# Minibinder variants against a DUF3168 domain-containing protein

The target was a DUF3168 domain-containing protein.

Target sequence: MNILNYIKNIIINDPILASEVNNRIYYYEVTEVDDTSDAFVVLTPILDRPSTYVSDKYLSETYFFQVDVEAYNHQQTIDITKRIRYLLSNENLNQASSQLDDYFKSTQRYVMSRRYRGIPKNQYYKGERVE

Starting binder: SEKQKQYLTRRVWIQLKWYVLDLREEAGGSDNITISDLSREGFNIALSNIGFFIDGFFDRFVTAFKNYQPADEPIRDEAVKDAVEDLLLNQ

All structures and binding effects described here were computed, and none was measured.

## Helix 1 and the binder's N-terminus

Step 1 made the substitution K17M in binder helix 1, where the lysine lay against target L100. Binding was evaluated, and the change was predicted to help. Methionine kept the L100 contact, probably suiting that nonpolar neighbor better than a charged side chain did. This variant became the template, the best design so far and the basis for further substitutions.

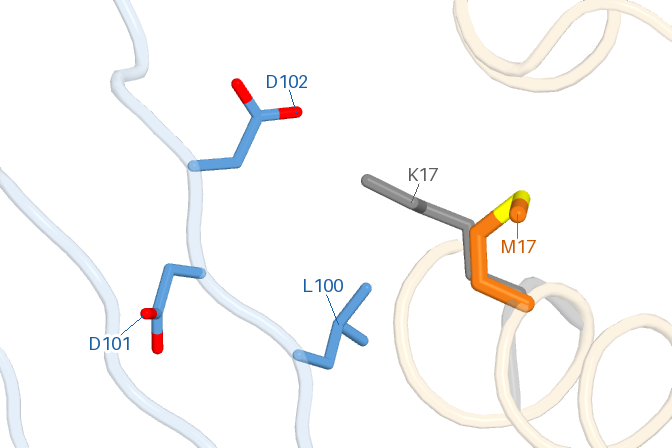
K17M beside target L100 and D102, with the old side chain gray, the new one orange and target residues blue. In every panel, a dashed line is a polar contact in that particular model; only those that persist from model to model count as bonds in the text.

Step 2 tried S1Y at the N-terminus, where serine hydrogen-bonded to target E32. Checked in silico, it looked like a wash, and the template stayed. Tyrosine only grazed E32, but the backbone of binder Q4 picked up a hydrogen bond to that residue, perhaps compensating.

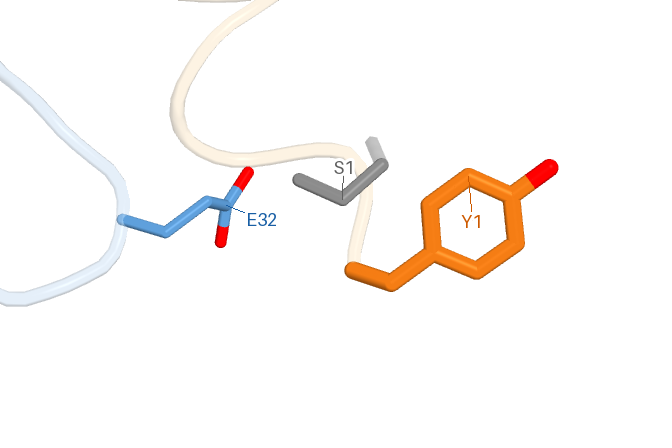
S1Y next to target E32.

Step 3 reversed a charge in helix 1 with R10E. The arginine had touched target F104 and V111, hydrogen-bonded to T107 and formed a salt bridge with E70. The substitution greatly strengthened predicted binding and was carried forward. Glutamate kept the F104 and T107 contacts and paired with target R109, which had been close to the arginine in the starting design. Complementing R109 may have outweighed the new like-charge approach to E70.

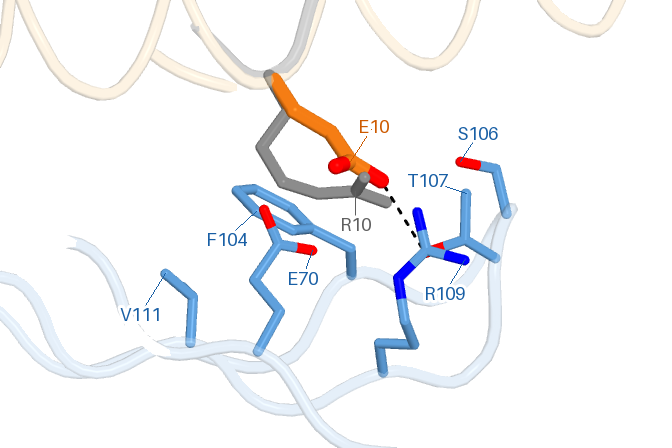
R10E among target E70, F104, T107 and R109.

Step 4 introduced K3L early in helix 1, where lysine only brushed target E32 and T36. On evaluation, it neither helped nor hurt predicted binding and was not kept. Leucine rested against E32, an acidic partner that presumably offered little hydrophobic reward.

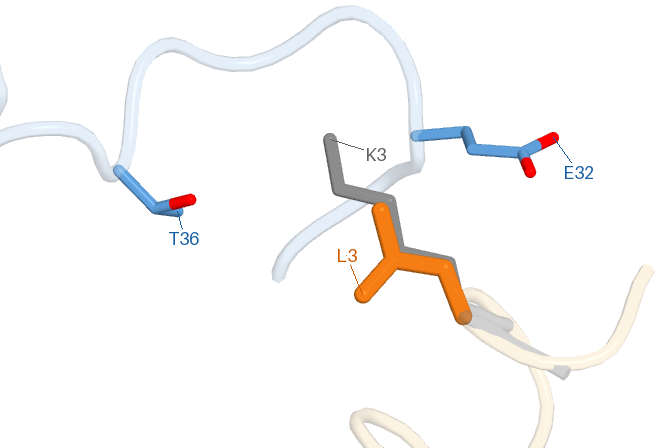
K3L near target E32 and T36.

## Helix 4 and the binding face of helix 1

Step 5 made E78N in helix 4, at a residue with no lasting target contact. The computed result was about even, so the template stood. Asparagine made no stable contact either, which likely explained the indifference.

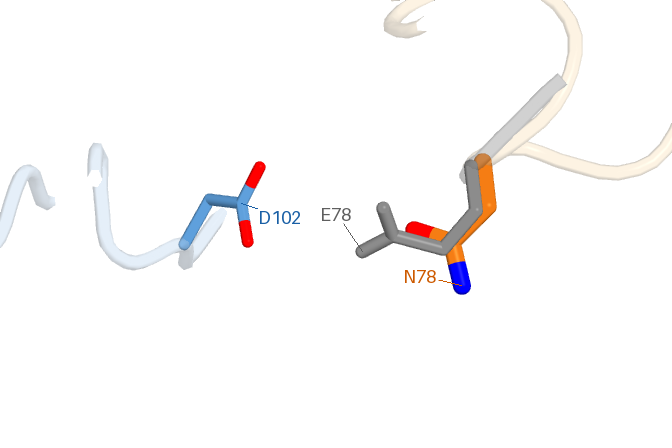
E78N shown with target D102.

Step 6 placed Q15W in helix 1, replacing a hydrogen bond partner of target Q66. It weakened modelled binding and was dropped. Tryptophan lay against target T44, I46 and Q66 without that bond, while binder R11 lost its salt bridge to target E70 and binder N49 lost contact with I46. The bulky ring apparently disturbed more than it added.

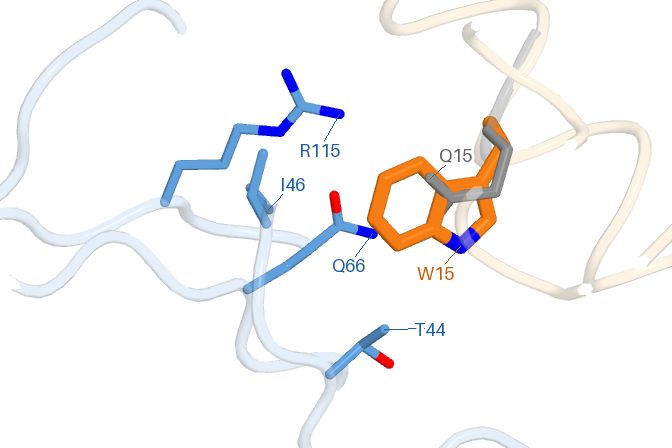
Q15W among target T44, I46 and Q66.

Step 7 combined S1H/Y7H/W18I. Binder S1 had hydrogen-bonded to target E32, Y7 had covered target V30, T31 and T36, and W18 had spanned target S98 to L100 and S113 to R115, hydrogen-bonding to S113. The set was predicted to hurt binding and was not retained. H1 bonded to E32 through its backbone and H7 touched target V30 and F40, but I18 reached only R115, whose salt bridge with binder D22 vanished. Losing the broad tryptophan surface was a plausible cause, though it was not isolated.

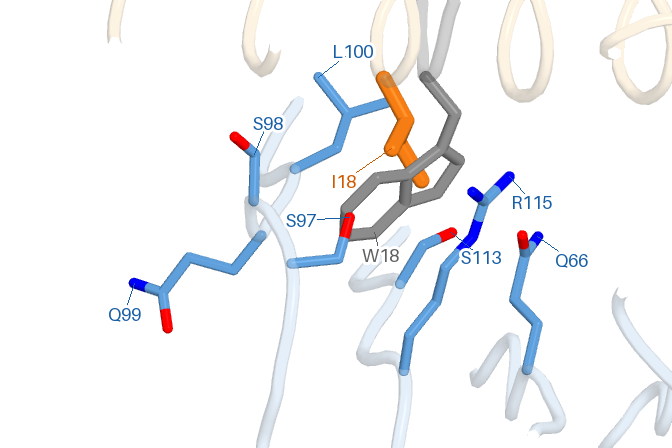
W18I with target S98, L100, S113 and R115.

Step 8 tested K81H in helix 4. The lysine had formed a salt bridge with target D102, bonded to the Y103 backbone and leaned on F104. In silico, the exchange looked neutral, and the template was unchanged. Histidine kept only a glancing contact with F104, so the contacts did not explain the even result.

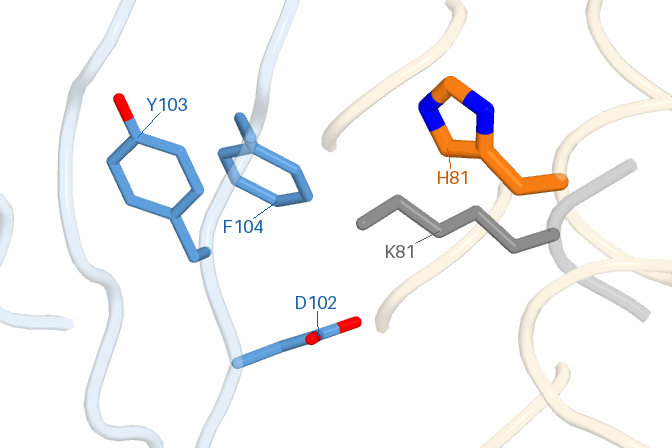
K81H beside target D102, Y103 and F104.

Step 9 applied S1A/K3E/L21F. Binder S1 had bonded to target E32, K3 had skimmed target E32 and T36, and L21 had rested on target S98 and L100. Together the substitutions greatly weakened predicted binding and were discarded. A1 lost the hydrogen bond, E3 just reached T36, and F21 kept both of the leucine's partners. An acid near the target's acidic E32 loop may have contributed, but its share could not be separated.

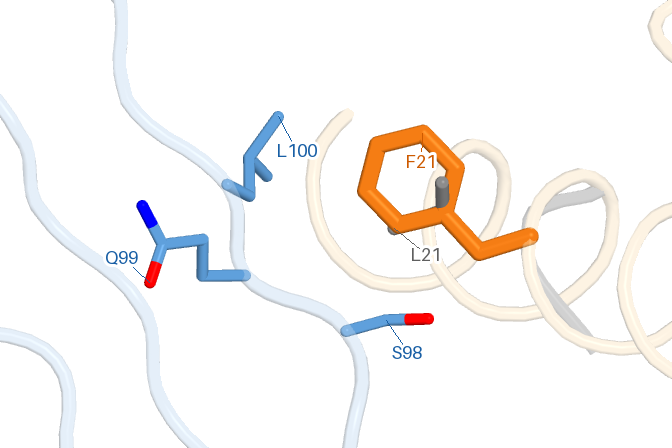
L21F, one of the three substitutions, near target S98, Q99 and L100.

## The middle of helix 1 and neighboring helix 2

Step 10 made R11P, replacing an arginine that touched target V42 and formed salt bridges with D68 and E70. Evaluation predicted severe harm to binding, and the template stayed. No reliable bound arrangement emerged. Proline removed the positive charge and cannot donate a helical backbone hydrogen bond, so both charge pairing and helix shape probably suffered.

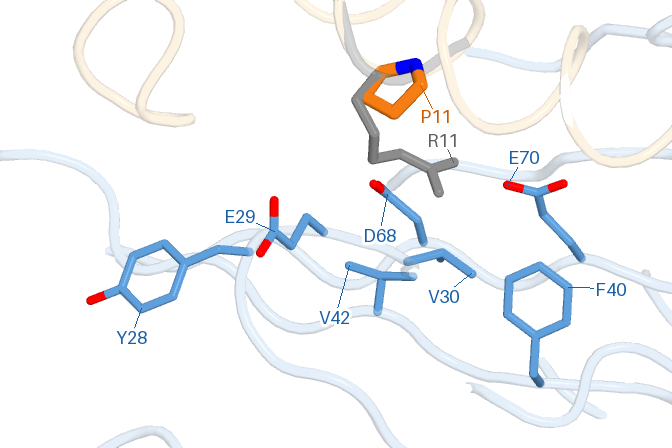
R11P overlaid on the template's pose, near target V42, D68 and E70.

Step 11 introduced I14G, where isoleucine lay against target D68 and L100. Checked computationally, it looked like a major downgrade and was rejected. Glycine held no persistent contact, the binder shifted, and binder Y7 and R11 lost hold of target T36 and V42, respectively. The side chain may have helped seat the helix, which glycine would also make more flexible.

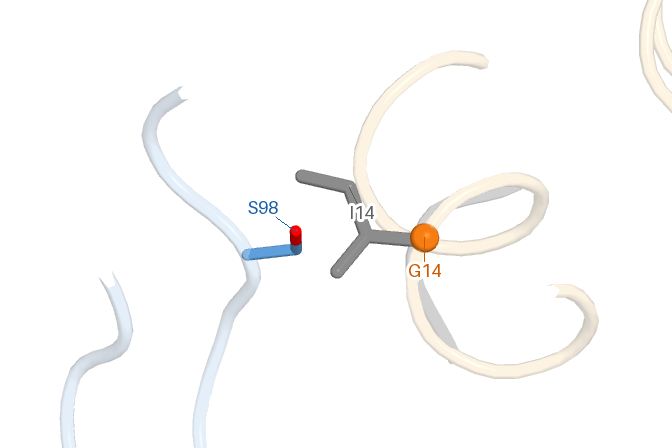
I14G near target S98, with the old binder overlaid on the new pose.

Step 12 took L21F alone, at the leucine contacting target S98 and L100. It weakened computed binding and was left behind. Phenylalanine kept only L100, suggesting that the rigid ring fitted less well. The loss was smaller than in step 9, implying that the N-terminal substitutions had added to the cost there.

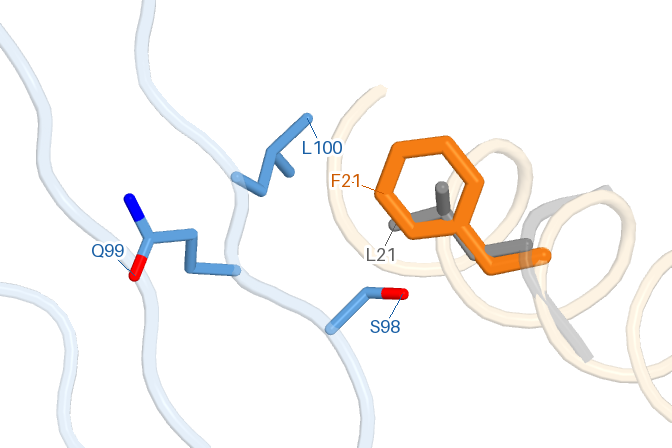
L21F alone beside target S98, Q99 and L100.

Step 13 combined E10Q/I14R/M17K. Binder E10 had engaged target F104, T107 and R109, I14 had touched target D68 and L100, and M17 had also met L100. The combination was predicted to hurt binding badly and was not adopted. R14 formed salt bridges with target D68 and E70, and K17 with target D102, but Q10 lacked the R109 pairing and binder R11 lost E70. Undoing two earlier gains, and possibly setting R14 in competition with R11, seemed to outweigh the new bridges.

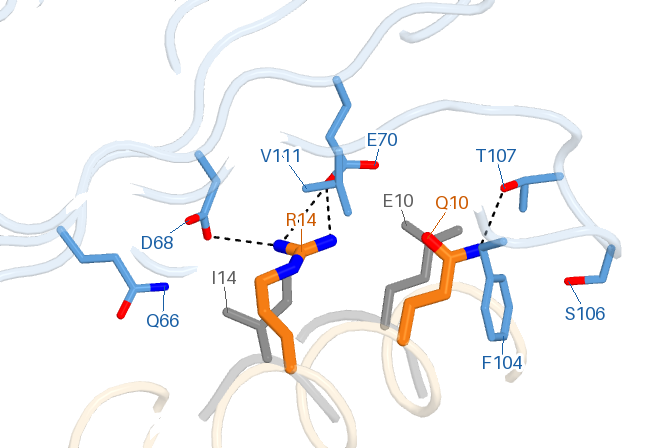
I14R and E10Q among target D68, E70, F104, T107 and V111.

Step 14 made I50L in helix 2, where isoleucine lightly touched target Y28 and T44. In silico it looked like a downgrade, so isoleucine stayed. Leucine grazed only Y28, and binder R11 lost contact with target V42. The altered branching may have affected how R11 was positioned, though the evidence was thin.

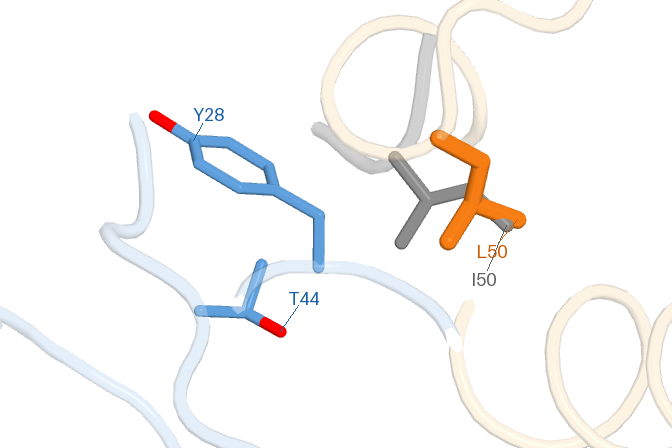
I50L near target Y28 and T44.

## The early turns of helix 1 and the surface around target F104

Step 15 tried Q6M, at a glutamine lying against target S106 and T107. It left predicted binding about as it was and was not carried forward. Methionine made the same contacts, and this polar loop seemed to offer no reward for a greasier side chain.

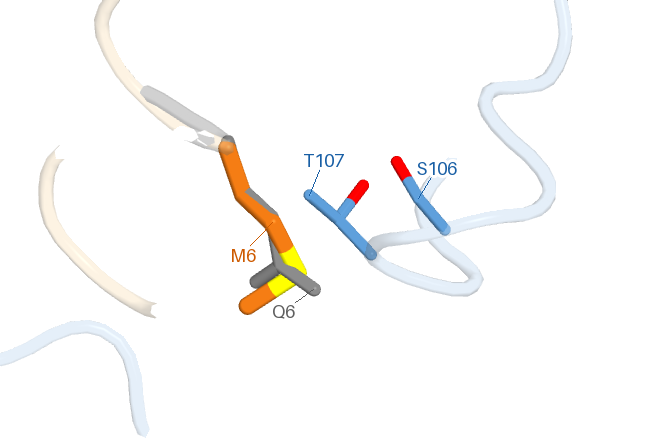
Q6M beside target S106 and T107.

Step 16 applied Q6K/W13Q/D77F. Binder Q6 had contacted target S106 and T107, W13 had covered target L100, D102 and F104, and D77 in helix 4 had no stable partner. When evaluated, the set helped predicted binding, and it became the template. K6 kept S106, Q13 kept F104, and F77 brushed D102, while binder Y7 gained target F40 and T107. Removing an acid near D102 or letting the helix settle differently could have helped, but no single substitution could be credited.

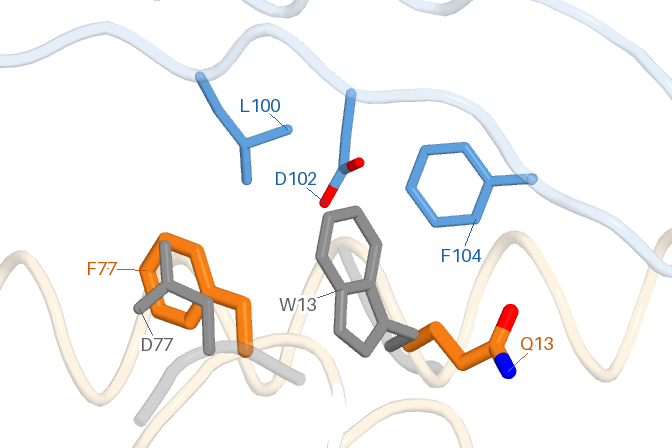
W13Q and D77F with target L100, D102 and F104.

Step 17 introduced Q4R, where glutamine made only fleeting contact with target E32. The computational check showed a wash, and the template held. Arginine merely skirted target E29 and E32, apparently too loosely to profit from their opposite charge.

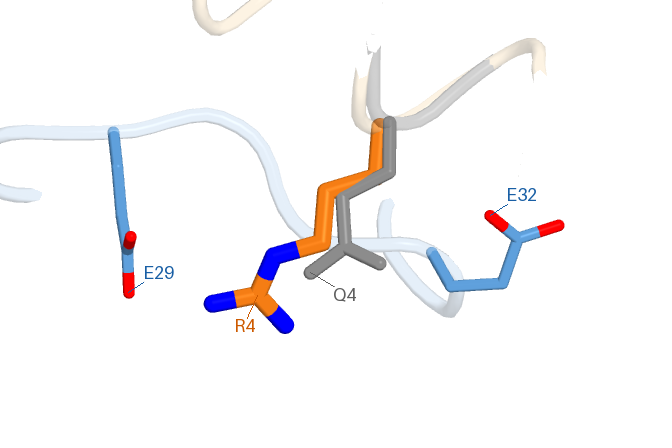
Q4R near target E29 and E32.

Step 18 combined I14M/L21E/E85D. Binder I14 now rested on target F104 and L21 on target L100, while E85 in helix 4 grazed target K105 and S106. The set weakened modelled binding and was dropped. M14 added target V111 and S113, but E21 hardly reached L100, D85 had no regular partner, and binder K3 lost its hydrogen bonds to the target backbone at E32 and D34. Placing a charge beside nonpolar L100 was one possible cause.

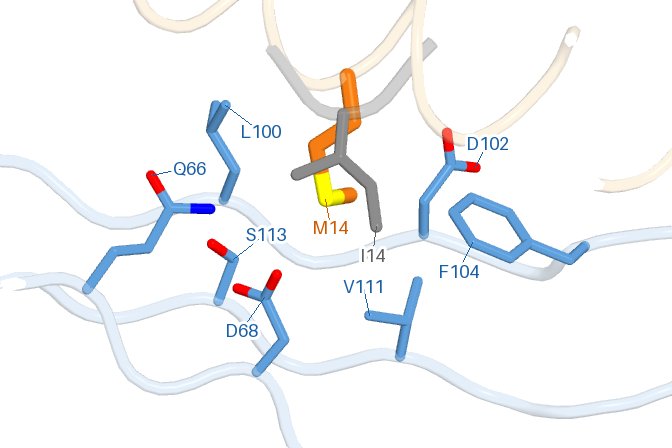
I14M among target F104, V111 and S113.

Step 19 made K3R/R11V/L21F. Binder K3 had bonded to the target backbone at E32 and D34, R11 had paired with target D68 and E70, and L21 had touched target L100. Predicted binding suffered greatly, and the template was retained. The variant had no dependable placement from which to read contacts. As in step 10, losing R11 was a likely factor, although L21F had already been unfavorable alone.

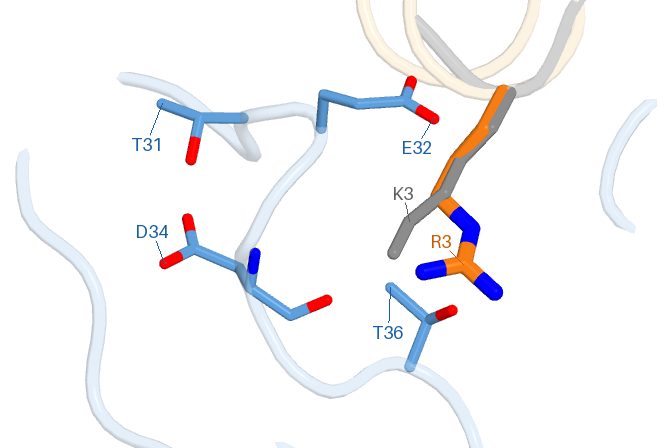
K3R overlaid on the template's pose, near target E32, D34 and T36.

## What the target wants from a binder

The best design was the template from step 16, carrying Q6K/R10E/W13Q/K17M/D77F. Its predicted binding was far better than that of the start.

Final binder: SEKQKKYLTERVQIQLMWYVLDLREEAGGSDNITISDLSREGFNIALSNIGFFIDGFFDRFVTAFKNYQPADEPIRFEAVKDAVEDLLLNQ

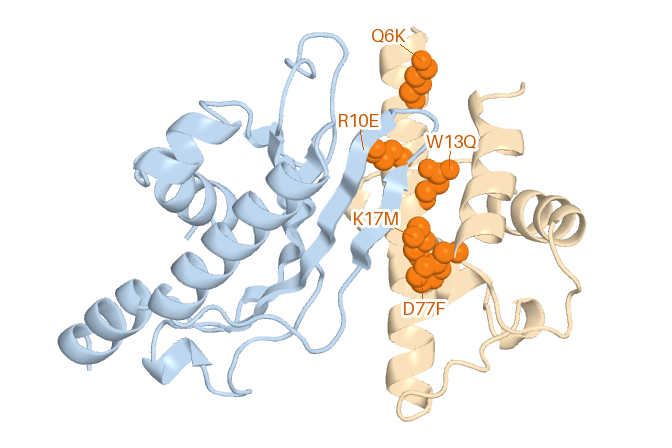
The final complex, with the target pale blue, the binder pale orange and side chains that differ from the start as orange spheres.

The predictions favored an interface carried mainly by binder helix 1, with carefully placed charges. Binder R11 paired with target D68 and E70, whereas position 10 preferred glutamate to arginine. That glutamate hydrogen-bonded to target T107, although its salt bridge to R109 did not persist in the final model.

Around target L100 and F104, the predictions favored aliphatic or similarly nonpolar side chains at binder I14, M17 and L21. Binder Y7 and W18 supplied broad aromatic contacts, near target V30 and S113 respectively, though neither was varied alone. Single substitutions at binder positions 1, 3, 4, 6, 78 and 81 made little computed difference.

The predictions argued against proline at binder position 11, glycine at 14, tryptophan at 15, phenylalanine at 21 and leucine at 50. Added bulk or new salt bridges did not pay off in variants that also disrupted the contacts of R11.